# Fitting a minibinder around a glutaredoxin tyrosine

A tyrosine sits between the two cysteines of the CVYC motif in mitochondrial glutaredoxin-2 from Entelegynae, offering a binder a broad aromatic ring to lean against. Nearby lie a valine and several positively charged side chains. This patch was the target for an 86-residue minibinder.

Target sequence: MGGSASSSSPKLLYTVERNRINDLITKNCVVIFSKTQCVYCRKVKKLLTESSVSFLSIELDKREDGTNLQNALHEITGARTVPRVFINKECVGGASDVEKLQKENKLMEKIEMCGNKL

Starting binder: SWFDEEDIPFAAEWFFSELAQDPGTRRRFERLFDAGDRGGMLRFLRRLMLEEGIAAPNEVTEDPLERLLRHIIRNFRDFLRRLAQQ

Computed backbone of the complex, before any changes:
Amino acid sequence: MGGSASSSSPKLLYTVERNRINDLITKNCVVIFSKTQCVYCRKVKKLLTESSVSFLSIELDKREDGTNLQNALHEITGARTVPRVFINKECVGGASDVEKLQKENKLMEKIEMCGNKL
Amino acid sequence: SWFDEEDIPFAAEWFFSELAQDPGTRRRFERLFDAGDRGGMLRFLRRLMLEEGIAAPNEVTEDPLERLLRHIIRNFRDFLRRLAQQ
């Protein structure tokens, strides 16, 4: 939603959820959209914690709007799988993508672009 | 590769939680279990993980799923017993 709405334009799906996602990723350097019983979510959180990286975790399975948020994430990112990881307002992907960034020594580079919001 | 032995009970807890919340899905799995249809159960597990978005297609390969399914089968009757006691 690019900041203008037309009363007669086709509506983007999950407009409210898109705005919630945009707000979260703008205010927090690292945001993980997650489910509490997801193995891959647990592994990403462990990797970040061991790297001393602060993050906001949104547990989709604990929210009334969780399914709609997950569907909005699909529309925004092209995937609805968890984890969905955002760094500096950009989706970096899921668990395998974060692992790849770590192995390539690029994970901390992306986090450092957030400045003091870690 | 991402399913270490310590991950198996955790993933099984997710699976049982899904079945507890959806009686229809639970009954479909139970029929496969009662029939001893291991291949059917494996396909069921894979489909559910993909549909619920907790794994990507490249993350649900045959070997990790078989180890997870073995754990699920071993504990399924205990799960049903606990659920019925609510």
């Amino acid at each position: 939603m690019g900041g203008s709405a037309s009363s007669s334009s086709p509506k983007l799906l999950y407009t409210v959820e898109r705005n919630r996602i945009n707000d979260l990723i703008t205010k927090n350097c690292v945001v993980i959209f997650s489910k509490t019983q997801c193995v891959y979510c647990r592994k990403v959180k462990k990797l970040l914690t061991e790297s001393s990286v602060s993050f906001l975790s949104i547990e989709l399975d604990k929210r009334e709007d969780g399914t709609n948020l997950q569907n909005a994430l699909h529309e925004i990112t092209g995937a609805r799988t968890v984890p969905r990881v955002f760094i500096n307002k950009e989706c970096v992907g899921g668990a395998s993508d974060v692992e790849k960034l770590q192995k390539e020594n690029k994970l901390m580079e992306k986090i450092e672009m957030c400045g003091n919001k870690l | 590769s991402w399913f270490d032995e310590e991950d198996i009970p955790f993933a099984a807890e997710w699976f049982f939680s899904e079945l507890a919340q959806d009686p229809g899905t639970r009954r479909r799995f139970e029929r496969l279990f009662d029939a001893g249809d291991r291949g059917g159960m494996l396909r069921f597990l894979r489909r559910l993980m993909l549909e619920e978005g907790i794994a990507a297609p490249n993350e649900v390969t045959e070997d990790p799923l078989e180890r997870l399914l073995r754990h699920i089968i071993r504990n399924f009757r205990d799960f049903l017993r606990r659920l019925a006691q609510q």

Every structure and outcome here was computed, and no affinity was measured.

In the starting model, binder residues W2, F3 and E59 gathered around target Y40. The binder's first helix lay against target Q37, V39 and R42, while its G53 made a backbone hydrogen bond with target V82. Each round changed the running best, initially this design, and was judged against it.

## Round 1: F3V+D7R

The F3V+D7R variant was predicted to lose affinity. Binder F3 had rested on target Y40, and binder D7 had formed salt bridges with target R42 and K43. The variant could not be placed reliably. A lost ring and a positive charge facing two others were both plausible causes.

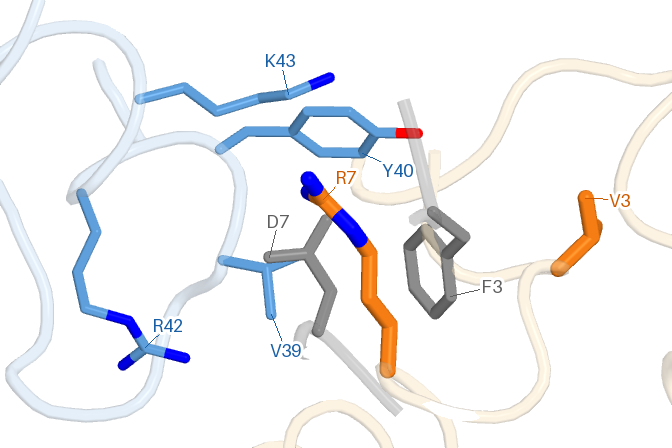
F3V+D7R beside target V39, Y40, R42 and K43, with old side chains in gray, new ones in orange and target residues in blue. Only one of the repeated predictions is pictured each time, with dashes for its possible hydrogen bonds; a bond that most other predictions lack is treated as absent in the text.

## Round 2: E13D

As far as modelled binding went, E13D was neutral. Both acids only grazed target Q37 from the binder's first helix, so shortening the side chain probably cost little. Binder A55 picked up a contact with target Y40, but the change was not kept.

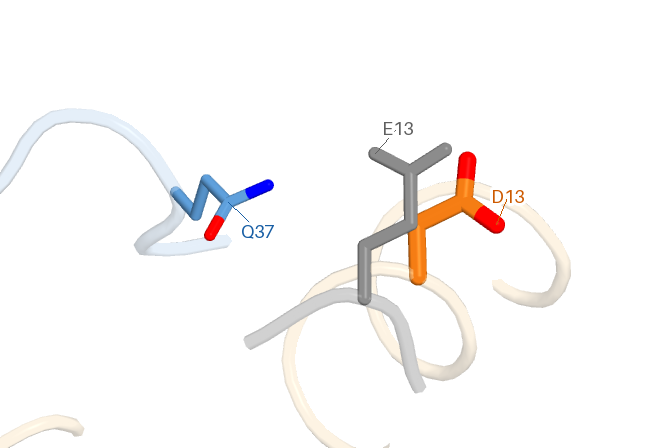
E13D beside target Q37.

## Round 3: A11V

Binding-wise, the A11V variant was predicted to be impaired. Binder A11, also in the first helix, had no consistent target contact, and the variant's placement was uncertain, so contacts did not explain the loss. Branched valine may have needed more room, or suited the helix less than alanine.

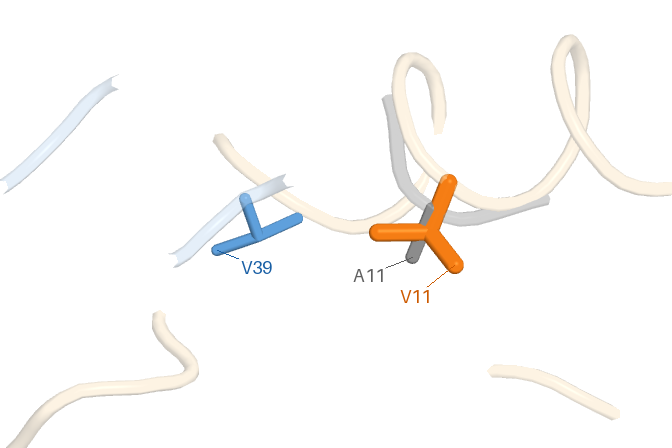
A11V beside target V39.

## Round 4: F10M+A11V

The F10M+A11V variant lost predicted affinity. Binder F10 had spread its ring across target Q37, C38, V39 and R42, and no dependable model showed whether flexible methionine could do likewise. Since A11V was unfavorable alone, the loss could not be pinned on F10M.

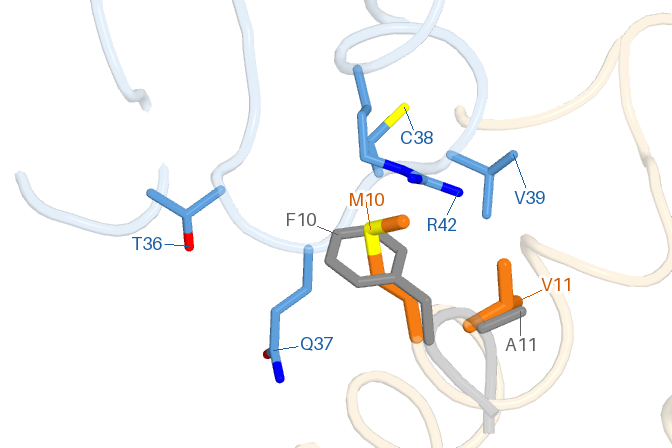
F10M+A11V laid onto the earlier pose, beside target Q37, C38, V39 and R42.

## Round 5: F3M+D7E

For binding the target, F3M+D7E was computed to be detrimental. Methionine removed the binder's ring against target Y40, while glutamate kept the charge facing target R42 and K43 but extended its reach. No clear arrangement emerged. Shape may have mattered at either position, beyond greasiness or charge.

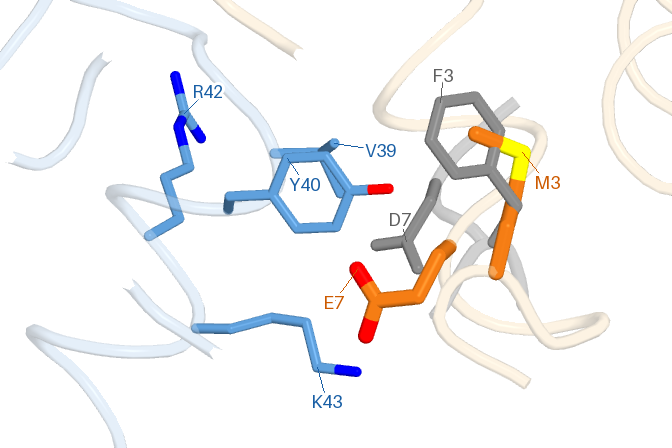
F3M+D7E beside target V39, Y40, R42 and K43.

## Round 6: D4Q+E59K

In predicted binding, the D4Q+E59K variant was essentially unchanged. These binder loop positions gave up, respectively, a salt bridge to target K43 and both packing and a hydrogen bond with target Y40. Binder I54 and A55 settled against target K35 and Y40, perhaps compensating. The starting design remained the running best.

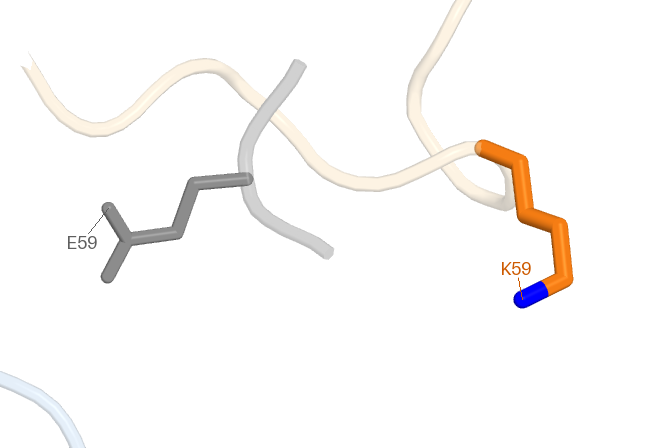
E59K with the old binder laid onto the new pose and no target residue close enough to draw.

## Round 7: I54E+A56P

The I54E+A56P variant was expected to lose affinity. In the loop after the binder's third helix, I54 had brushed target K35, C38, Y40 and V82, and A56 had skimmed target T81. The new contacts were unresolved. A charge in mostly nonpolar surroundings or proline's backbone restriction could have been responsible.

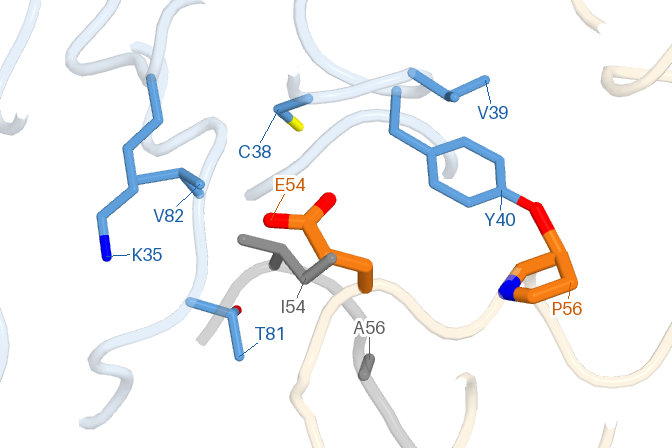
I54E+A56P beside target K35, C38, Y40, T81 and V82.

## Round 8: I54R+A55F

As for binding the target, I54R+A55F was detrimental in the prediction. Binder I54 and A55 had made only light contacts, both including target Y40. The variant found no convincing fit, possibly because this loop had little room for a long charged chain or an added ring.

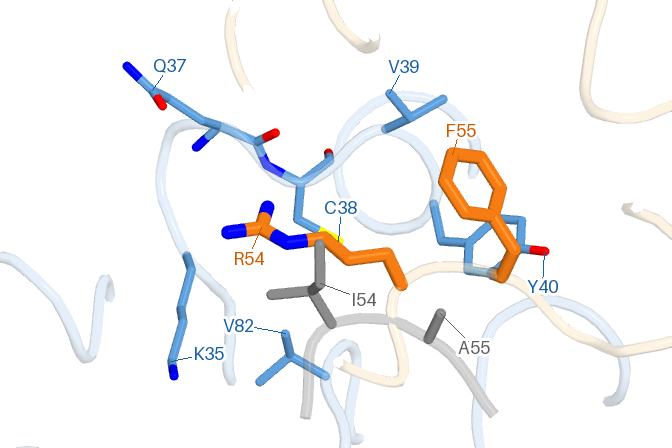
I54R+A55F beside target K35, C38, Y40 and V82.

## Round 9: E6R+D7Q

Modelled binding was impaired in the E6R+D7Q variant. Binder E6 had lain just within reach of target R42, which also paired with binder D7. Removing both acids and adding arginine probably made the first helix a poorer match for this positive patch, though no reliable structure confirmed it.

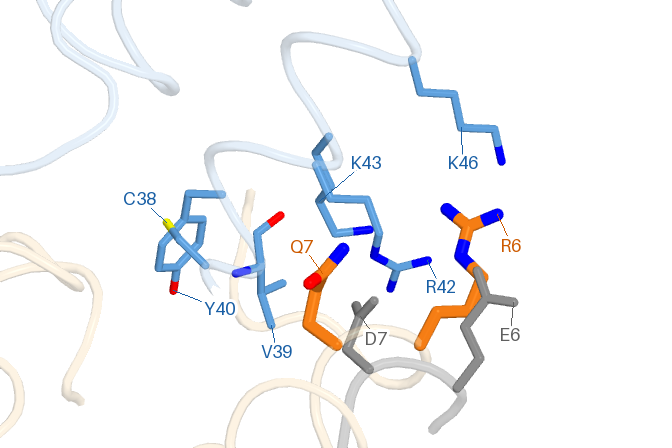
E6R+D7Q laid onto the earlier pose, beside target V39, R42, K43 and K46.

## Round 10: D7W

The D7W variant lost computed affinity. Its placement was unclear, but bulky, neutral tryptophan could not reproduce the salt bridges to target R42 and K43. This round isolated binder position 7, and a preference for a short acid would also fit the arginine, glutamate and glutamine variants.

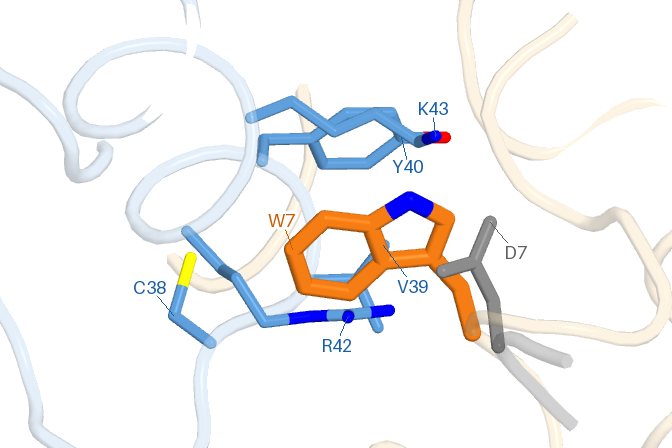
D7W laid onto the earlier pose, beside target V39, R42 and K43.

## Round 11: W2F+G53Q

As far as predicted binding went, W2F+G53Q was neutral. Binder F2 covered target Y40, K43, A95 and E99 as tryptophan had, trading a hydrogen bond to E99 for a backbone one to K43. Binder Q53 preserved the backbone link to target V82, hydrogen-bonded to Q70 and leaned on R80 and T81.

Elsewhere, binder A55 and E59 gained contacts, while F10 left target C38. The additions brought no clear benefit, and neither change was carried forward.

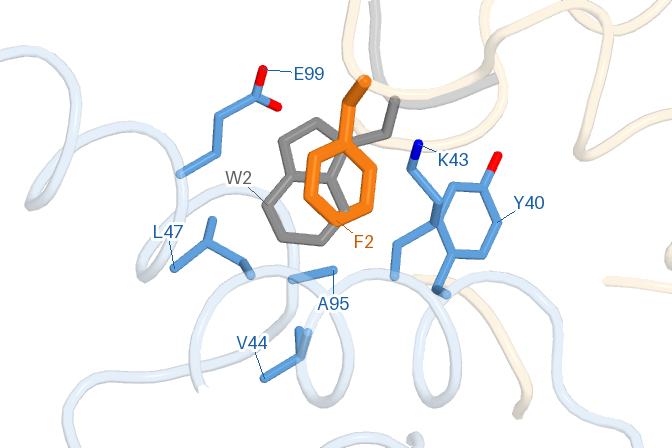
W2F with the old binder laid onto the new pose, beside target Y40, K43, A95 and E99.

## Round 12: F10D

Binding-wise, the F10D variant was impaired in the model. It gave no trustworthy complex, but small, charged aspartate seemed a poor substitute for the ring that had covered target Q37, C38, V39 and R42, even with that arginine available as a partner.

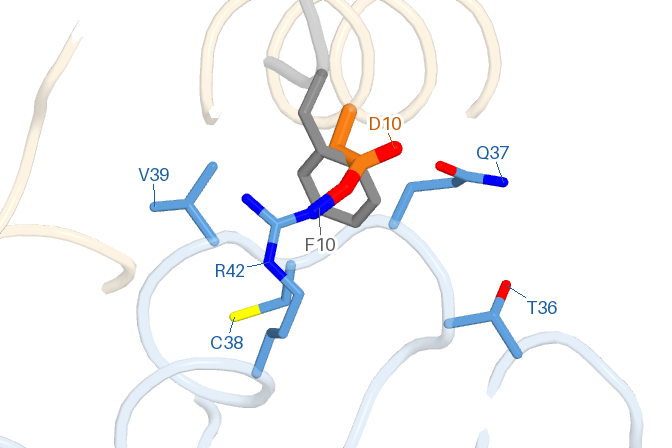
F10D beside target Q37, C38, V39 and R42.

## Round 13: E18M+V60P

The E18M+V60P variant gained a great deal of predicted affinity and became the running best. Neither binder position steadily touched the target, before or after. Binder P57 took up packing against target Y40 as E59 lost it, an exchange that hardly explained the gain.

Methionine may have stabilized the first helix, or proline may have stiffened its loop in a useful shape. Neither was tested alone.

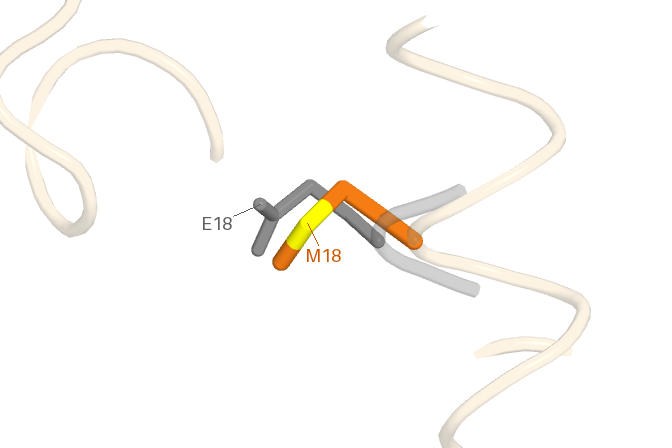
E18M, with no target residue close enough to draw.

## Round 14: P64F

For modelled binding, P64F was strongly beneficial, and it joined the running best. Proline in the binder's fourth helix had made no lasting target contact, and phenylalanine only grazed target V39 and Y40.

More happened elsewhere: binder F3 and D7 packed against target K43, and binder D4 formed a salt bridge with target K46. Binder W2 lost its contact with target V44 and hydrogen bond to E99, and binder E51 lost its hydrogen bond to target R80. Replacing proline with a large ring may have adjusted the helix and reseated the binder.

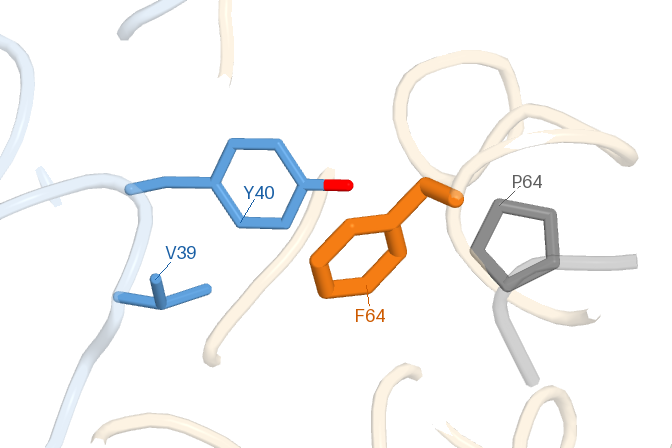
P64F beside target V39 and Y40.

## Round 15: I54L+A55W

Predicted binding was severely impaired in the I54L+A55W variant. In the running best, binder I54 sat against target C38 and binder A55 against target Y40. The variant had no well-defined placement. Leucine's different branching or tryptophan's bulk may have spoiled a snug fit.

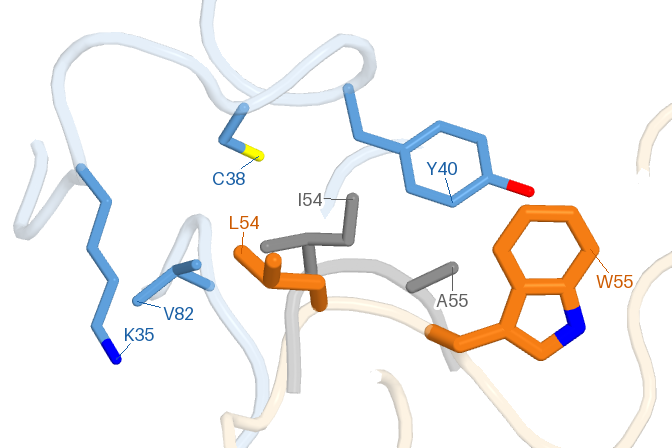
I54L+A55W beside target K35, C38, Y40 and V82.

## Round 16: I54P

The I54P variant was predicted to lose much of its affinity and was set aside. Its contacts could not be established. Proline removed the side chain resting on target C38, and may also have bent the loop where binder G53 paired with target V82.

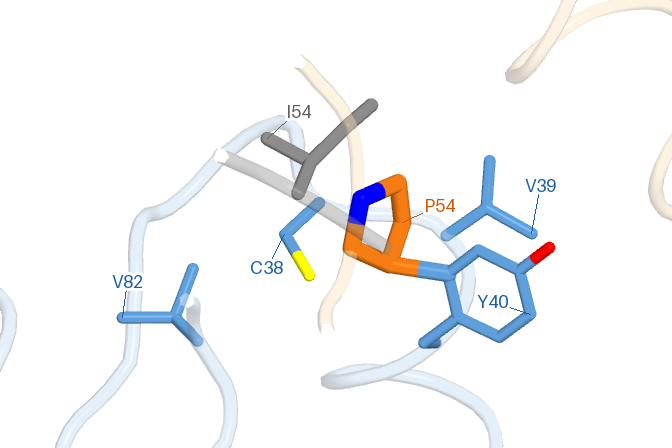
I54P beside target C38, V39, Y40 and V82.

## What this target wants from a binder

The overall best design carried E18M+V60P+P64F. Its interface was modelled with confidence, and its predicted binding was far better than at the start.

Final binder: SWFDEEDIPFAAEWFFSMLAQDPGTRRRFERLFDAGDRGGMLRFLRRLMLEEGIAAPNEPTEDFLERLLRHIIRNFRDFLRRLAQQ

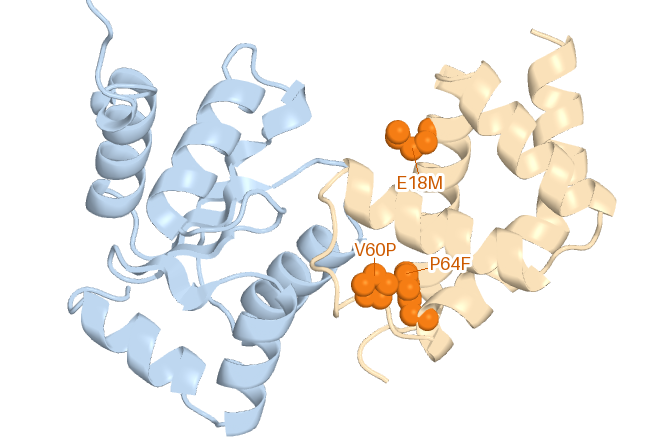
The final complex, with the target in pale blue, the binder in pale orange and the side chains of E18M+V60P+P64F as orange spheres.

The predictions favored acids facing target R42, K43 and K46. Binder D4, E6 and D7 supplied them, with the best evidence for a short acid at position 7. They also favored aromatic cover: binder F10 over target Q37, V39 and R42, F3 against V39, Y40 and K43, and W14 against Q37. At binder position 2, either tryptophan or phenylalanine appeared acceptable.

Target Y40 ended up surrounded by binder F3, M49, A55 and, once more, E59. Beside it, the favored binder loop offered target V82 a backbone hydrogen bond from position 53, set isoleucine 54 against C38, and stayed small at 55.

The predictions argued against losing the aspartate at binder position 7, or placing aspartate at 10, valine at 11 or proline at 54. Charge or bulk at 54 and 55 also looked risky, though only paired changes tested this. The large predicted gains came from positions with little or no target contact, favoring a binder that keeps its central contacts while the supporting structure is refined.